# Sequential Substitutions in a Nanobody Modelled against a LytTR-Family DNA-Binding Domain

The target is the DNA-binding domain of a LytTR family transcriptional regulator from Emticicia.

Target sequence: MEANLTIENTLVHVGGRKKLPTRNIINMDADENYTIITMNTGQKIIVATTLKKIEAKVTDFKNFVRVNKSTILNTDYARLHENTFVLPDKRVVEFSRRKWKKFQTTIAQQAS

Starting nanobody, numbered sequentially along the chain: QVQLQESGGGSVQAGGSLTLSCAASGYDSGFAAMGWFRQAPGKENEGVAAITNVLGRTTYADSVKGRFTISRDNAKDTVYLRMNSLKPEDTAIYYCASLRNGELSAREAAYWGQGTQVTVSS

Modelled complex:
């Protein structure tokens, strides 16, 4: 029997020696050499870590999705219409074609 | 403007099952989850279950884990609560709510349904 622990308050290393609670992250955006992390408080945190490196660190948390080259978001804060997410601040983020196809597989696995 | 319509409540003997439905209309893009809450006579409002819109991640109160299942039909904007092995302690008015995120908390609720009565007799 394997014990499955829900990772409710798990911290993630996002770079610059920062650990952030995953449940409080809304989205993360690439900005040249940096990533801008938006927290549920509205606070923005800037780290010198690429989205690709951050994606690897959050891949085990099923609620995070890499939508395109510019954005990772937490689906617990977003709505989805077609291939486009809407964030709490009304910002619209569209899937790249490749990421949309991958995500549709994920949705199909959740439907039942 | 979001409107939530619950259905499926009723009376059942202990050990029985019921399925509640919540249909949403006018759903606002700012709400990322839906949930069920309940209020028994003389008690505070209690979160029961929540499900997120995009990935269908679920959260349950400890008192209902293993007995209740929340699910979502993305095509119909409808959320269900399948309640099995019902106990008299489950007797309450059950409310559907839209939630700002996937946390099972009344603080995250923006819109509430009118409620549907569930009565479980011993």
């Amino acid at each position: 029997m394997e014990a499955n622990l829900t990772i409710e308050n798990t911290l993630v290393h996002v770079g610059g020696r920062k650990k952030l609670p995953t449940r409080n992250i809304i989205n993360m955006d690439a900005d040249e050499n940096y990533t801008i992390i938006t927290m549920n408080t509205g606070q923005k945190i800037i780290v010198a870590t690429t989205l690709k490196k951050i994606e690897a660190k959050v891949t085990d948390f099923k609620n995070f999705v890499r939508v395109n080259k510019s954005t990772i978001l937490n689906t617990d804060y977003a709505r989805l219409h077609e291939n486009t997410f809407v964030l709490p601040d009304k910002r619209v983020v569209e899937f790249s074609r490749r990421k949309w196809k991958k995500f549709q597989t994920t949705i199909a696995q959740q439907a039942s | 403007q979001v409107q939530l319509q619950e259905s499926g409540g009723g009376s059942v003997q202990a050990g029985g099952s019921l399925t509640l439905s919540c249909a949403a209309s006018g759903y606002d893009s700012g709400f990322a989850a839906m949930g069920w809450f309940r209020q028994a006579p003389g008690k505070e409002n209690e979160g029961v279950a929540a499900i997120t819109n995009v990935l269908g991640r679920t959260t349950y109160a400890d008192s209902v884990k293993g007995r209740f299942t929340i699910s979502r039909d993305n095509a119909k904007d409808t959320v269900y609560l399948r309640m099995n092995s019902l106990k008299p302690e489950d007797t309450a008015i059950y409310y559907c709510a839209s939630l700002r995120n996937g946390e099972l908390s009344a603080r995250e609720a923006a819109y509430w349904g009118q409620g549907t009565q569930v009565t479980v007799s011993s």

All structures and binding outcomes described here are computed predictions; none has been measured.

## Asp28 to Ile with Leu55 to Ser

This variant replaces Asp28 in CDR1 with Ile and Leu55 in CDR2 with Ser. Its predicted affinity is lower, and the working design stays as it was. In that design, Asp28 forms a salt bridge with the target's Lys90, while Leu55 packs against the target's Thr75 and Phe103. The variant's own pose is too uncertain to read contacts from. A plausible reason is that Ile cannot pair with a lysine charge and Ser offers little to a phenylalanine, but the two effects cannot be separated.

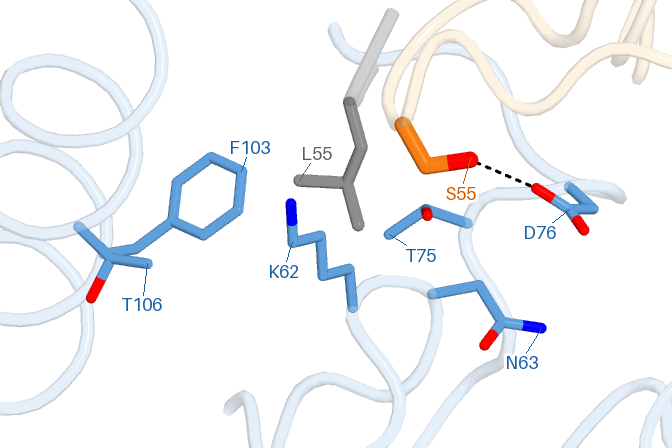
Leu55 to Ser, with the old side chain in gray, the new one in orange and target residues including Thr75, Phe103 and Lys62 in blue. These views use one predicted model apiece and draw its polar contacts as dashes; some don't hold up in repeat predictions, and the text doesn't count them.

## Asn53 to Arg with Gly102 to Pro

Here Asn53 in CDR2 becomes Arg and Gly102 in CDR3 becomes Pro. Predicted affinity is higher, so both substitutions are carried forward. Asn53 makes only slight contact with the target's Arg79, whereas Arg53 packs against it. Gly102 loses its backbone hydrogen bond with the target's Asp76, and Pro102 instead packs on Ile7 and Asp76. The binder also shifts, bringing its Arg57 against the target's Leu5, Ile7 and Asp76, while Val54 gives up Leu80 and Phe103. The nonpolar proline may suit Ile7, though the shared change of pose prevents crediting either substitution.

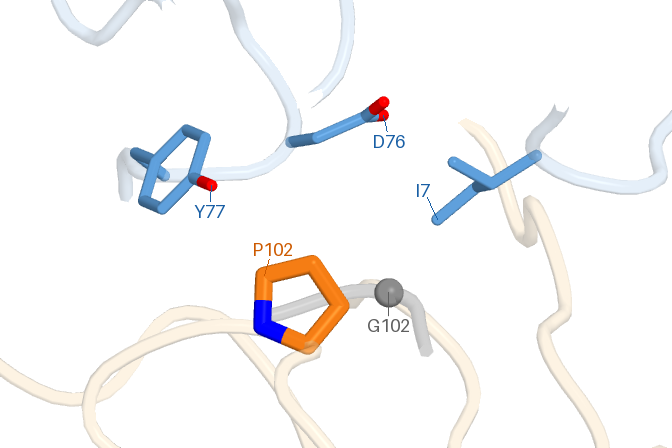
Gly102 to Pro, shown with the target's Ile7, Asp76 and Tyr77.

## Arg53 to Thr, Val54 to Gly and Leu55 to Val

Three neighbours in CDR2 change together: Arg53 to Thr, Val54 to Gly and Leu55 to Val. The result is a far lower predicted affinity, and none is kept. In the working design, Arg53 packs on the target's Arg79, Val54 on Thr75 and Phe85, and Leu55 on Lys62, Asn63 and Ile107. No reliable pose is available for the variant. All three replacements are smaller, so lost contact area is a likely cause, with the shares unknown.

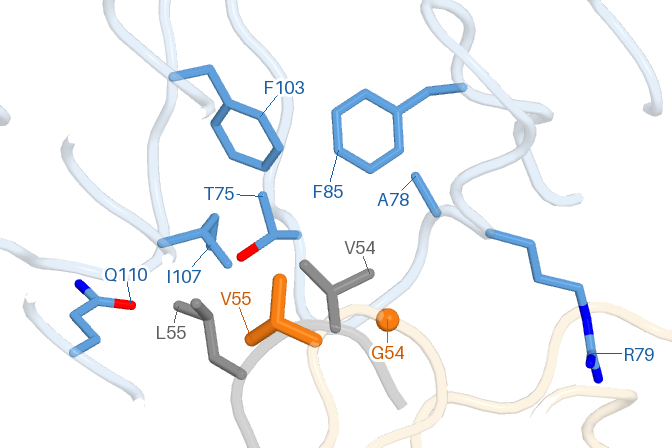
Val54 to Gly and Leu55 to Val, shown with target residues including Thr75, Phe85, Phe103 and Ile107.

## Ala32 to Leu with Leu104 to Ile

Ala32 in CDR1 changes to Leu, and Leu104 in CDR3 to Ile. Predicted affinity is far lower, and the working design is retained. Ala32 sits against the target's Tyr77 and Ala78; Leu104 has no steady contact with the target. The model does not place this variant dependably. Leu may be too bulky for the place Ala32 occupies, but this pair alone cannot show that.

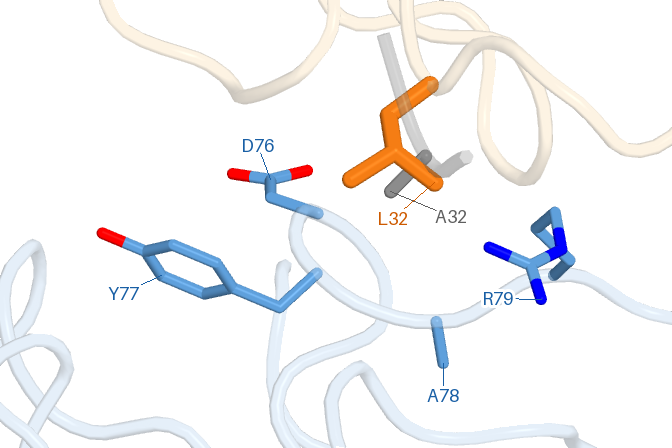
Ala32 to Leu, shown with the target's Asp76, Tyr77, Ala78 and Arg79.

## Ser29 to Phe

The single substitution here is Ser29 to Phe in CDR1. Predicted affinity is about the same, and Ser29 is retained. Ser29 lightly touches the target's Arg79 and Val86; Phe29 lightly touches only Arg79. The larger aromatic ring therefore finds no substantial new contact, which fits the lack of change.

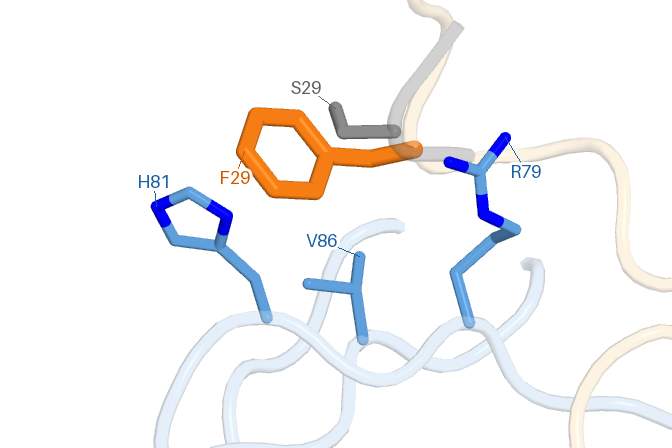
Ser29 to Phe, shown with the target's Arg79, His81 and Val86.

## Leu55 to Tyr with Thr59 to Ala

In CDR2, Leu55 becomes Tyr and Thr59 becomes Ala. Far lower predicted affinity follows, and neither is adopted. Leu55 packs on the target's Lys62, Asn63 and Ile107, while Thr59 makes marginal contact with Ile7 and Arg23. The variant's pose is unreliable, so its new contacts are unknown. Tyr's added size and polar hydroxyl may fit poorly where Leu55 sits, but Thr59 to Ala could also contribute.

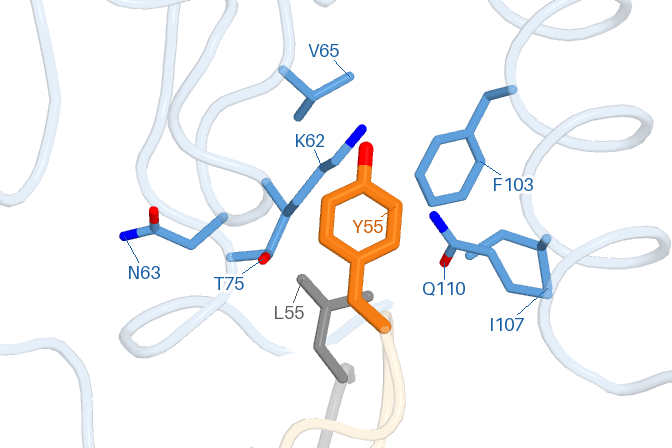
Leu55 to Tyr, shown with target residues including Lys62, Asn63, Phe103 and Ile107.

## Ala32 to Gly, Val54 to Phe and Arg57 to Lys

This variant combines Ala32 to Gly in CDR1 with Val54 to Phe and Arg57 to Lys in CDR2. Predicted affinity falls far below that of the working design, which is unchanged. There, Ala32 packs on the target's Tyr77 and Ala78, and Val54 on Thr75 and Phe85. Arg57 packs on Leu5, Ile7, Asn63 and Asp76, and also forms a salt bridge with Asp76. Lys keeps the positive charge, so charge loss cannot explain the drop. With no trustworthy pose, the cause stays open.

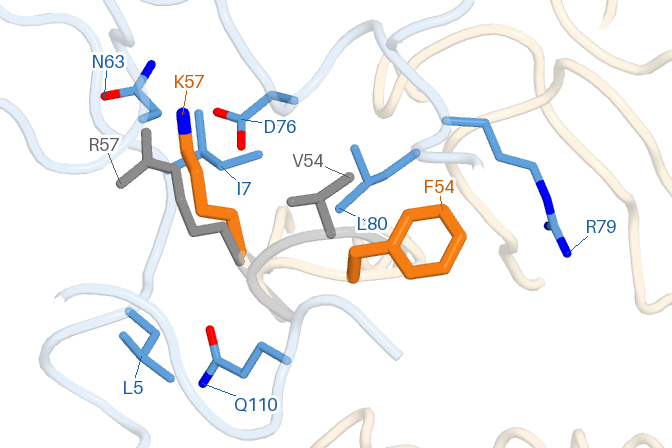
Val54 to Phe and Arg57 to Lys, with the variant laid onto the earlier design's pose, near target residues including Asn63, Asp76 and Leu80.

## Leu104 to Ile

Leu104 to Ile in CDR3 is now tested alone. Predicted affinity is lower, and Leu104 stays. Leu104 has no steady target contact, yet Ile104 packs on the target's Leu5 and forms a backbone hydrogen bond with it. The pose shifts at the same time: the binder's Ala32 loses Ala78, Leu55 loses Asn63 and Arg57 loses Leu5. The new contact probably does not repay those losses.

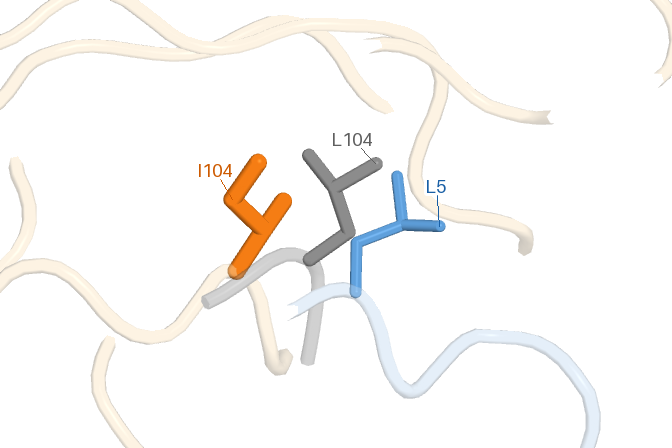
Leu104 to Ile, with the old binder laid onto the new pose, shown with the target's Leu5.

## Glu103 to Leu

Glu103 in CDR3 is replaced by Leu. This gives a higher predicted affinity, and Leu103 joins the working design. Glu103 hydrogen-bonds to the target's Asn40, whereas Leu103 packs on Arg23. Because this is the only substitution, the gain belongs to it. One possible reading is that nonpolar contact along the arginine side chain is worth more here than the polar bond.

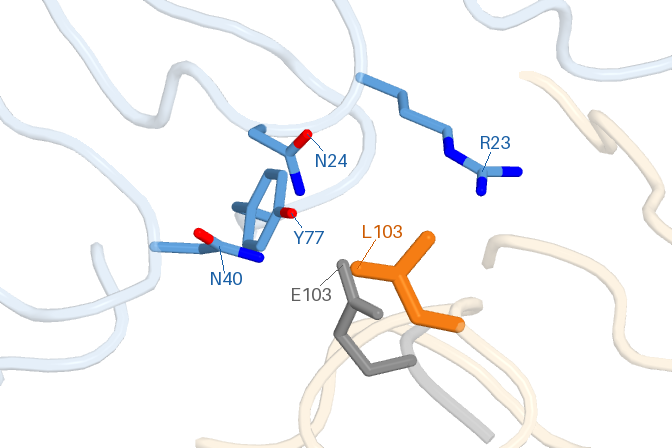
Glu103 to Leu, shown with the target's Arg23, Asn24, Asn40 and Tyr77.

## Arg57 to Phe with Thr58 to Ile

Two adjacent CDR2 residues change, Arg57 to Phe and Thr58 to Ile. Predicted affinity is far lower, and both original residues remain. Arg57 holds a salt bridge with the target's Asp76 and packs on Leu5, Ile7 and Asn63. Thr58 shares backbone hydrogen bonds with Leu5 and Ile7, and its side chain bonds to the backbone of Leu5. No dependable pose shows what replaces these contacts. Both new side chains are nonpolar and cannot supply the lost charge or side-chain hydrogen bond, a likely joint reason for the drop.

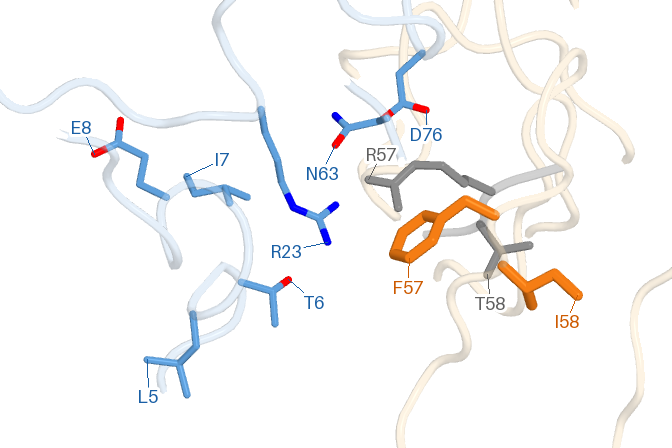
Arg57 to Phe and Thr58 to Ile, shown with target residues including Leu5, Ile7, Asn63 and Asp76.

## Leu55 to Phe with Leu104 to Ile

Leu55 in CDR2 becomes Phe, alongside Leu104 to Ile in CDR3. Predicted affinity hardly moves, and neither substitution is carried forward. Leu55 packs on the target's Asn63; Phe55 reaches Lys62, Asn63, Val65, Thr75, Phe103, Ile107 and Gln110. Residue 104 has no steady target contact before or after. The wider aromatic contact may be offset by a cost at position 104, but the pair does not prove it.

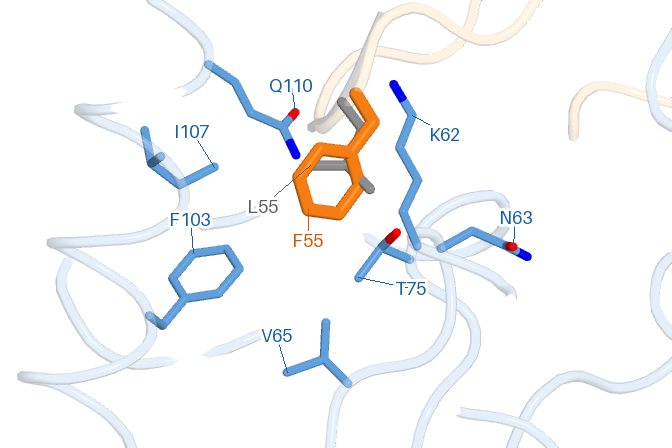
Leu55 to Phe, shown with target residues including Asn63, Val65, Phe103 and Ile107.

## Ala32 to Leu, Leu103 to Glu and Ser105 to Ala

The substitutions are Ala32 to Leu in CDR1, with Leu103 to Glu and Ser105 to Ala in CDR3. Predicted affinity is far lower, leaving the working design in place. Ala32 packs on the target's Tyr77 and Ala78, and Leu103 on Arg23; Ser105 has no steady contact. The variant lacks a reliable pose. Extra bulk at 32 and the loss of nonpolar Leu103 are both possible causes.

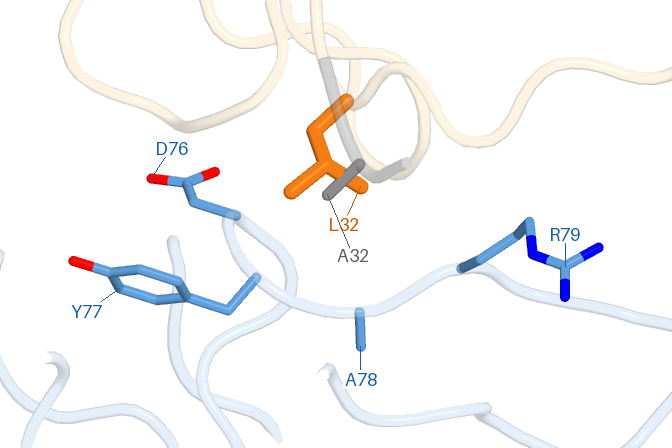
Ala32 to Leu, shown with the target's Asp76, Tyr77, Ala78 and Arg79.

## Ala32 to Ser, Arg53 to Asn and Leu103 to Glu

Ala32 to Ser, Arg53 to Asn and Leu103 to Glu are made together. Again predicted affinity is far lower, and none is accepted. Ser32 still packs on the target's Tyr77 and adds a hydrogen bond to the backbone of Asp76, but Ala32's contact with Ala78 goes. Asn53 only grazes Arg79, against which Arg53 packs despite their like charges. Glu103 bonds to Asn40 in place of Leu103's packing on Arg23. The new polar bonds evidently do not compensate, though the costs cannot be divided.

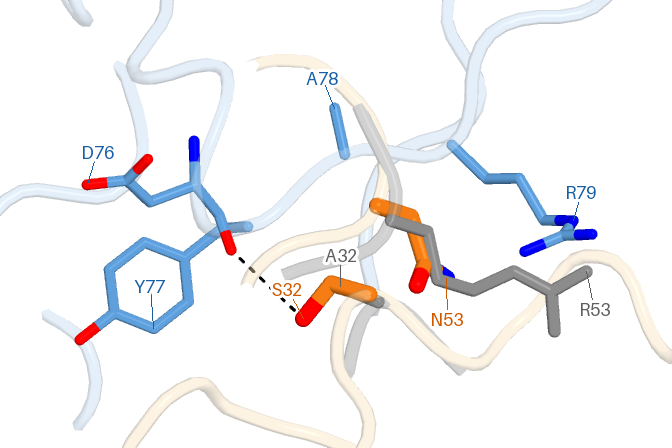
Ala32 to Ser and Arg53 to Asn, shown with the target's Asp76, Tyr77, Ala78 and Arg79.

## Val54 to Ile, Leu55 to Phe and Asn101 to Gly

This variant changes Val54 to Ile and Leu55 to Phe in CDR2, and Asn101 to Gly in CDR3. Predicted affinity is far higher, and all three enter the working design. Ile54 keeps Val54's packing on the target's Thr75 and Phe85 but not on Arg79. Phe55 extends from Asn63 to Lys62, Thr75, Phe103, Ile107 and Gln110. Gly101 merely brushes Asp76 and Tyr77, where Asn101 packs on Tyr77. Elsewhere, the binder's Arg100 gains Pro88 and Pro102 gains Tyr77. Broader nonpolar contact probably helps, but the gain belongs to the set.

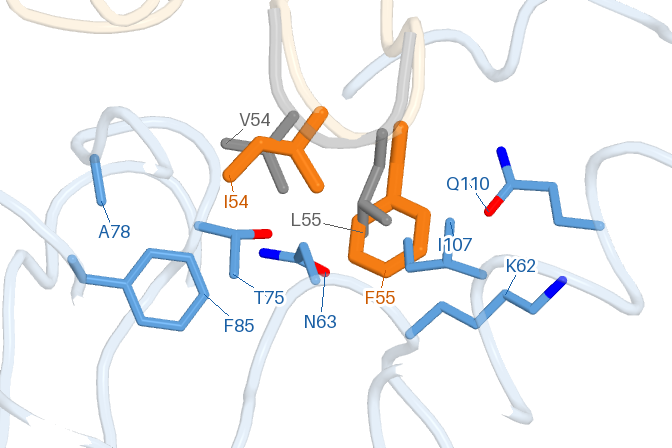
Val54 to Ile and Leu55 to Phe, shown with target residues including Thr75, Phe85, Ile107 and Gln110.

## Gly101 to Ala

Only Gly101 in CDR3 changes, to Ala. Predicted affinity is far lower, so Gly101 is kept. Ala101 packs on the target's Tyr77, which Gly101 barely meets, but the binder's Arg100 loses its packing on Pro88. Even one added methyl group may be too much here; the contacts alone do not account for so large a drop.

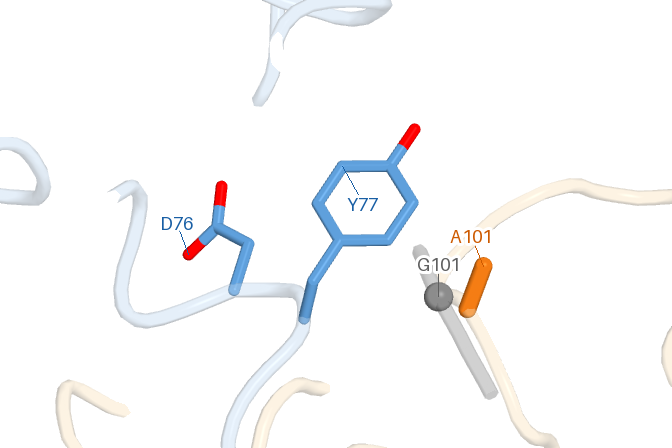
Gly101 to Ala, shown with the target's Asp76 and Tyr77.

## Ser29 to Thr, Thr52 to Asn and Glu108 to Ile

Ser29 in CDR1 becomes Thr, Thr52 in CDR2 becomes Asn, and Glu108 in CDR3 becomes Ile. Predicted affinity is far lower, and the working design does not change. Ser29's packing on the target's Val86 disappears, as does Glu108's faint contact with Asn40 and Tyr77. Thr52 packs on Asp76, while Asn52 hydrogen-bonds to Thr75 and Asp76. The pose also shifts: Asp28 gains a salt bridge with Arg79, but Ala32 leaves Tyr77 and Ala78. Losing that small nonpolar contact may matter, though no single substitution can be blamed.

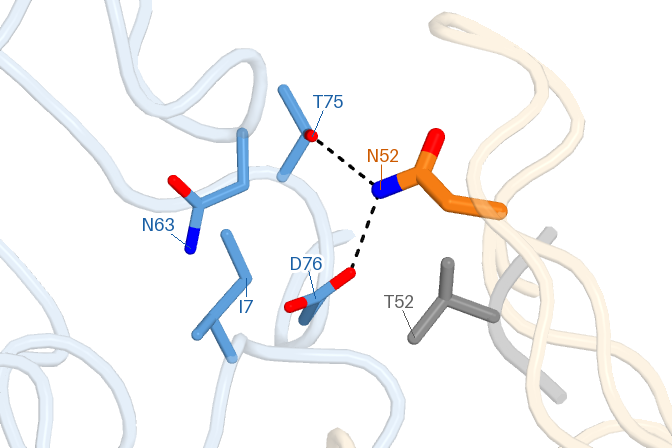
Thr52 to Asn, shown with the target's Ile7, Asn63, Thr75 and Asp76.

## Ile54 to Phe

Ile54 in CDR2 is replaced by Phe on its own. Predicted affinity is lower, and Ile54 remains. Phe54 keeps the target's Thr75 and Phe85 and adds Leu80, Phe103 and Ile107, yet the neighbouring Phe55 loses Thr75. More contacts do not mean tighter predicted binding here; the larger ring may crowd Phe55.

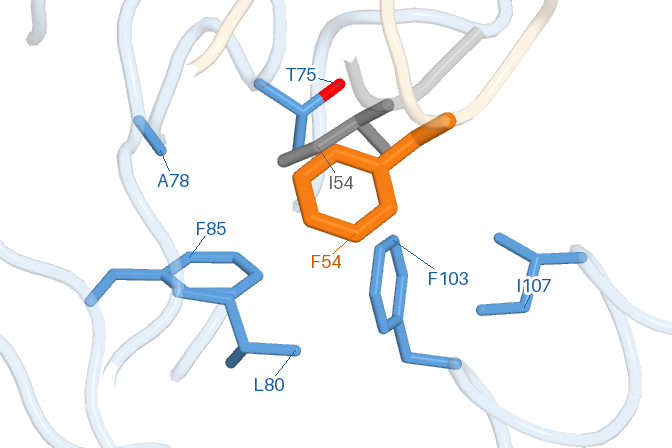
Ile54 to Phe, shown with target residues including Thr75, Leu80, Phe85 and Phe103.

## Ala32 to Ser, Arg100 to Gly and Leu103 to Glu

Ala32 to Ser in CDR1 is combined with Arg100 to Gly and Leu103 to Glu in CDR3. Predicted affinity is lower, and all three are left out. Ser32 retains packing on the target's Tyr77 and Ala78. Gly100 only skims Pro88, against which Arg100 packs, and Glu103 has slight contacts around Arg23 where Leu103 packs. Reduced side-chain contact in CDR3 is a reasonable explanation, with the individual shares unresolved.

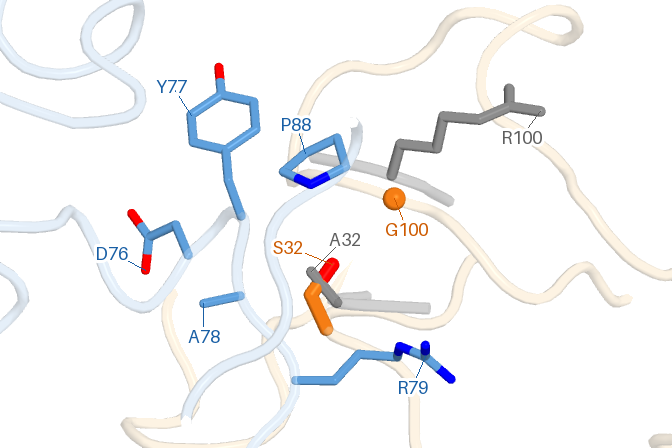
Ala32 to Ser and Arg100 to Gly, shown with target residues including Tyr77, Ala78 and Pro88.

## The final design

The last working design is the overall best, with a far higher predicted affinity than the starting nanobody. It carries Asn53 to Arg, Val54 to Ile, Leu55 to Phe, Asn101 to Gly, Gly102 to Pro and Glu103 to Leu.

Final nanobody sequence: QVQLQESGGGSVQAGGSLTLSCAASGYDSGFAAMGWFRQAPGKENEGVAAITRIFGRTTYADSVKGRFTISRDNAKDTVYLRMNSLKPEDTAIYYCASLRGPLLSAREAAYWGQGTQVTVSS

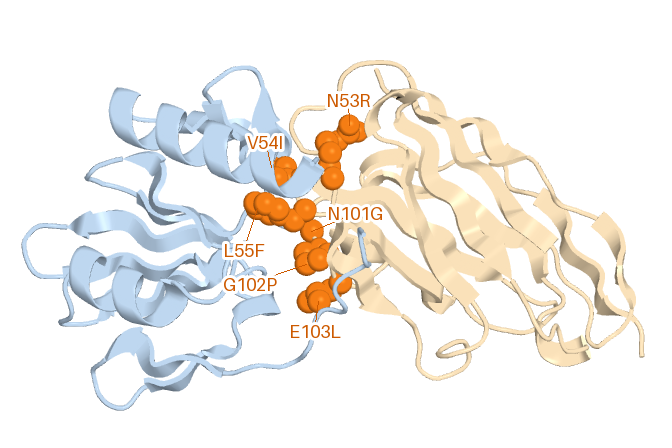
The whole final complex, with the target in pale blue, the binder in pale orange and the side chains that differ from the start as orange spheres.

## What this target wants from a binder

The predictions favor a nonpolar CDR2 tip. Position 55 suits a broad aromatic Phe against the target's Asn63, Phe103 and Ile107, although its benefit is never isolated; Ser, Val and Tyr appear only in weaker combinations. Position 54 favors Ile over the larger Phe, a comparison made directly.

Beside that tip, Arg57 pairs with the target's Asp76 and Thr58 bonds with Leu5 and Ile7. Keeping both is prudent, though their replacements were never tested alone. Arg53 is likewise supported only by combined changes.

In CDR3, the clearest preferences are Gly at 101, where Ala alone is costly, and Leu at 103, where it improves on Glu against the target's Arg23. Pro102 and Arg100 add contacts to Ile7, Asp76, Tyr77 and Pro88, with less certain individual value. Leu104 is best left alone: Ile lowers predicted affinity by itself, despite touching the target more.

In CDR1, a small Ala32 fits against Tyr77 and Ala78; Gly, Ser and Leu occur only in weaker combinations. Position 29 tolerated Phe without benefit in an earlier working design. Above all, avoid adding bulk or polar bonds merely to raise the number of contacts, since several variants gain them and still have lower predicted affinity.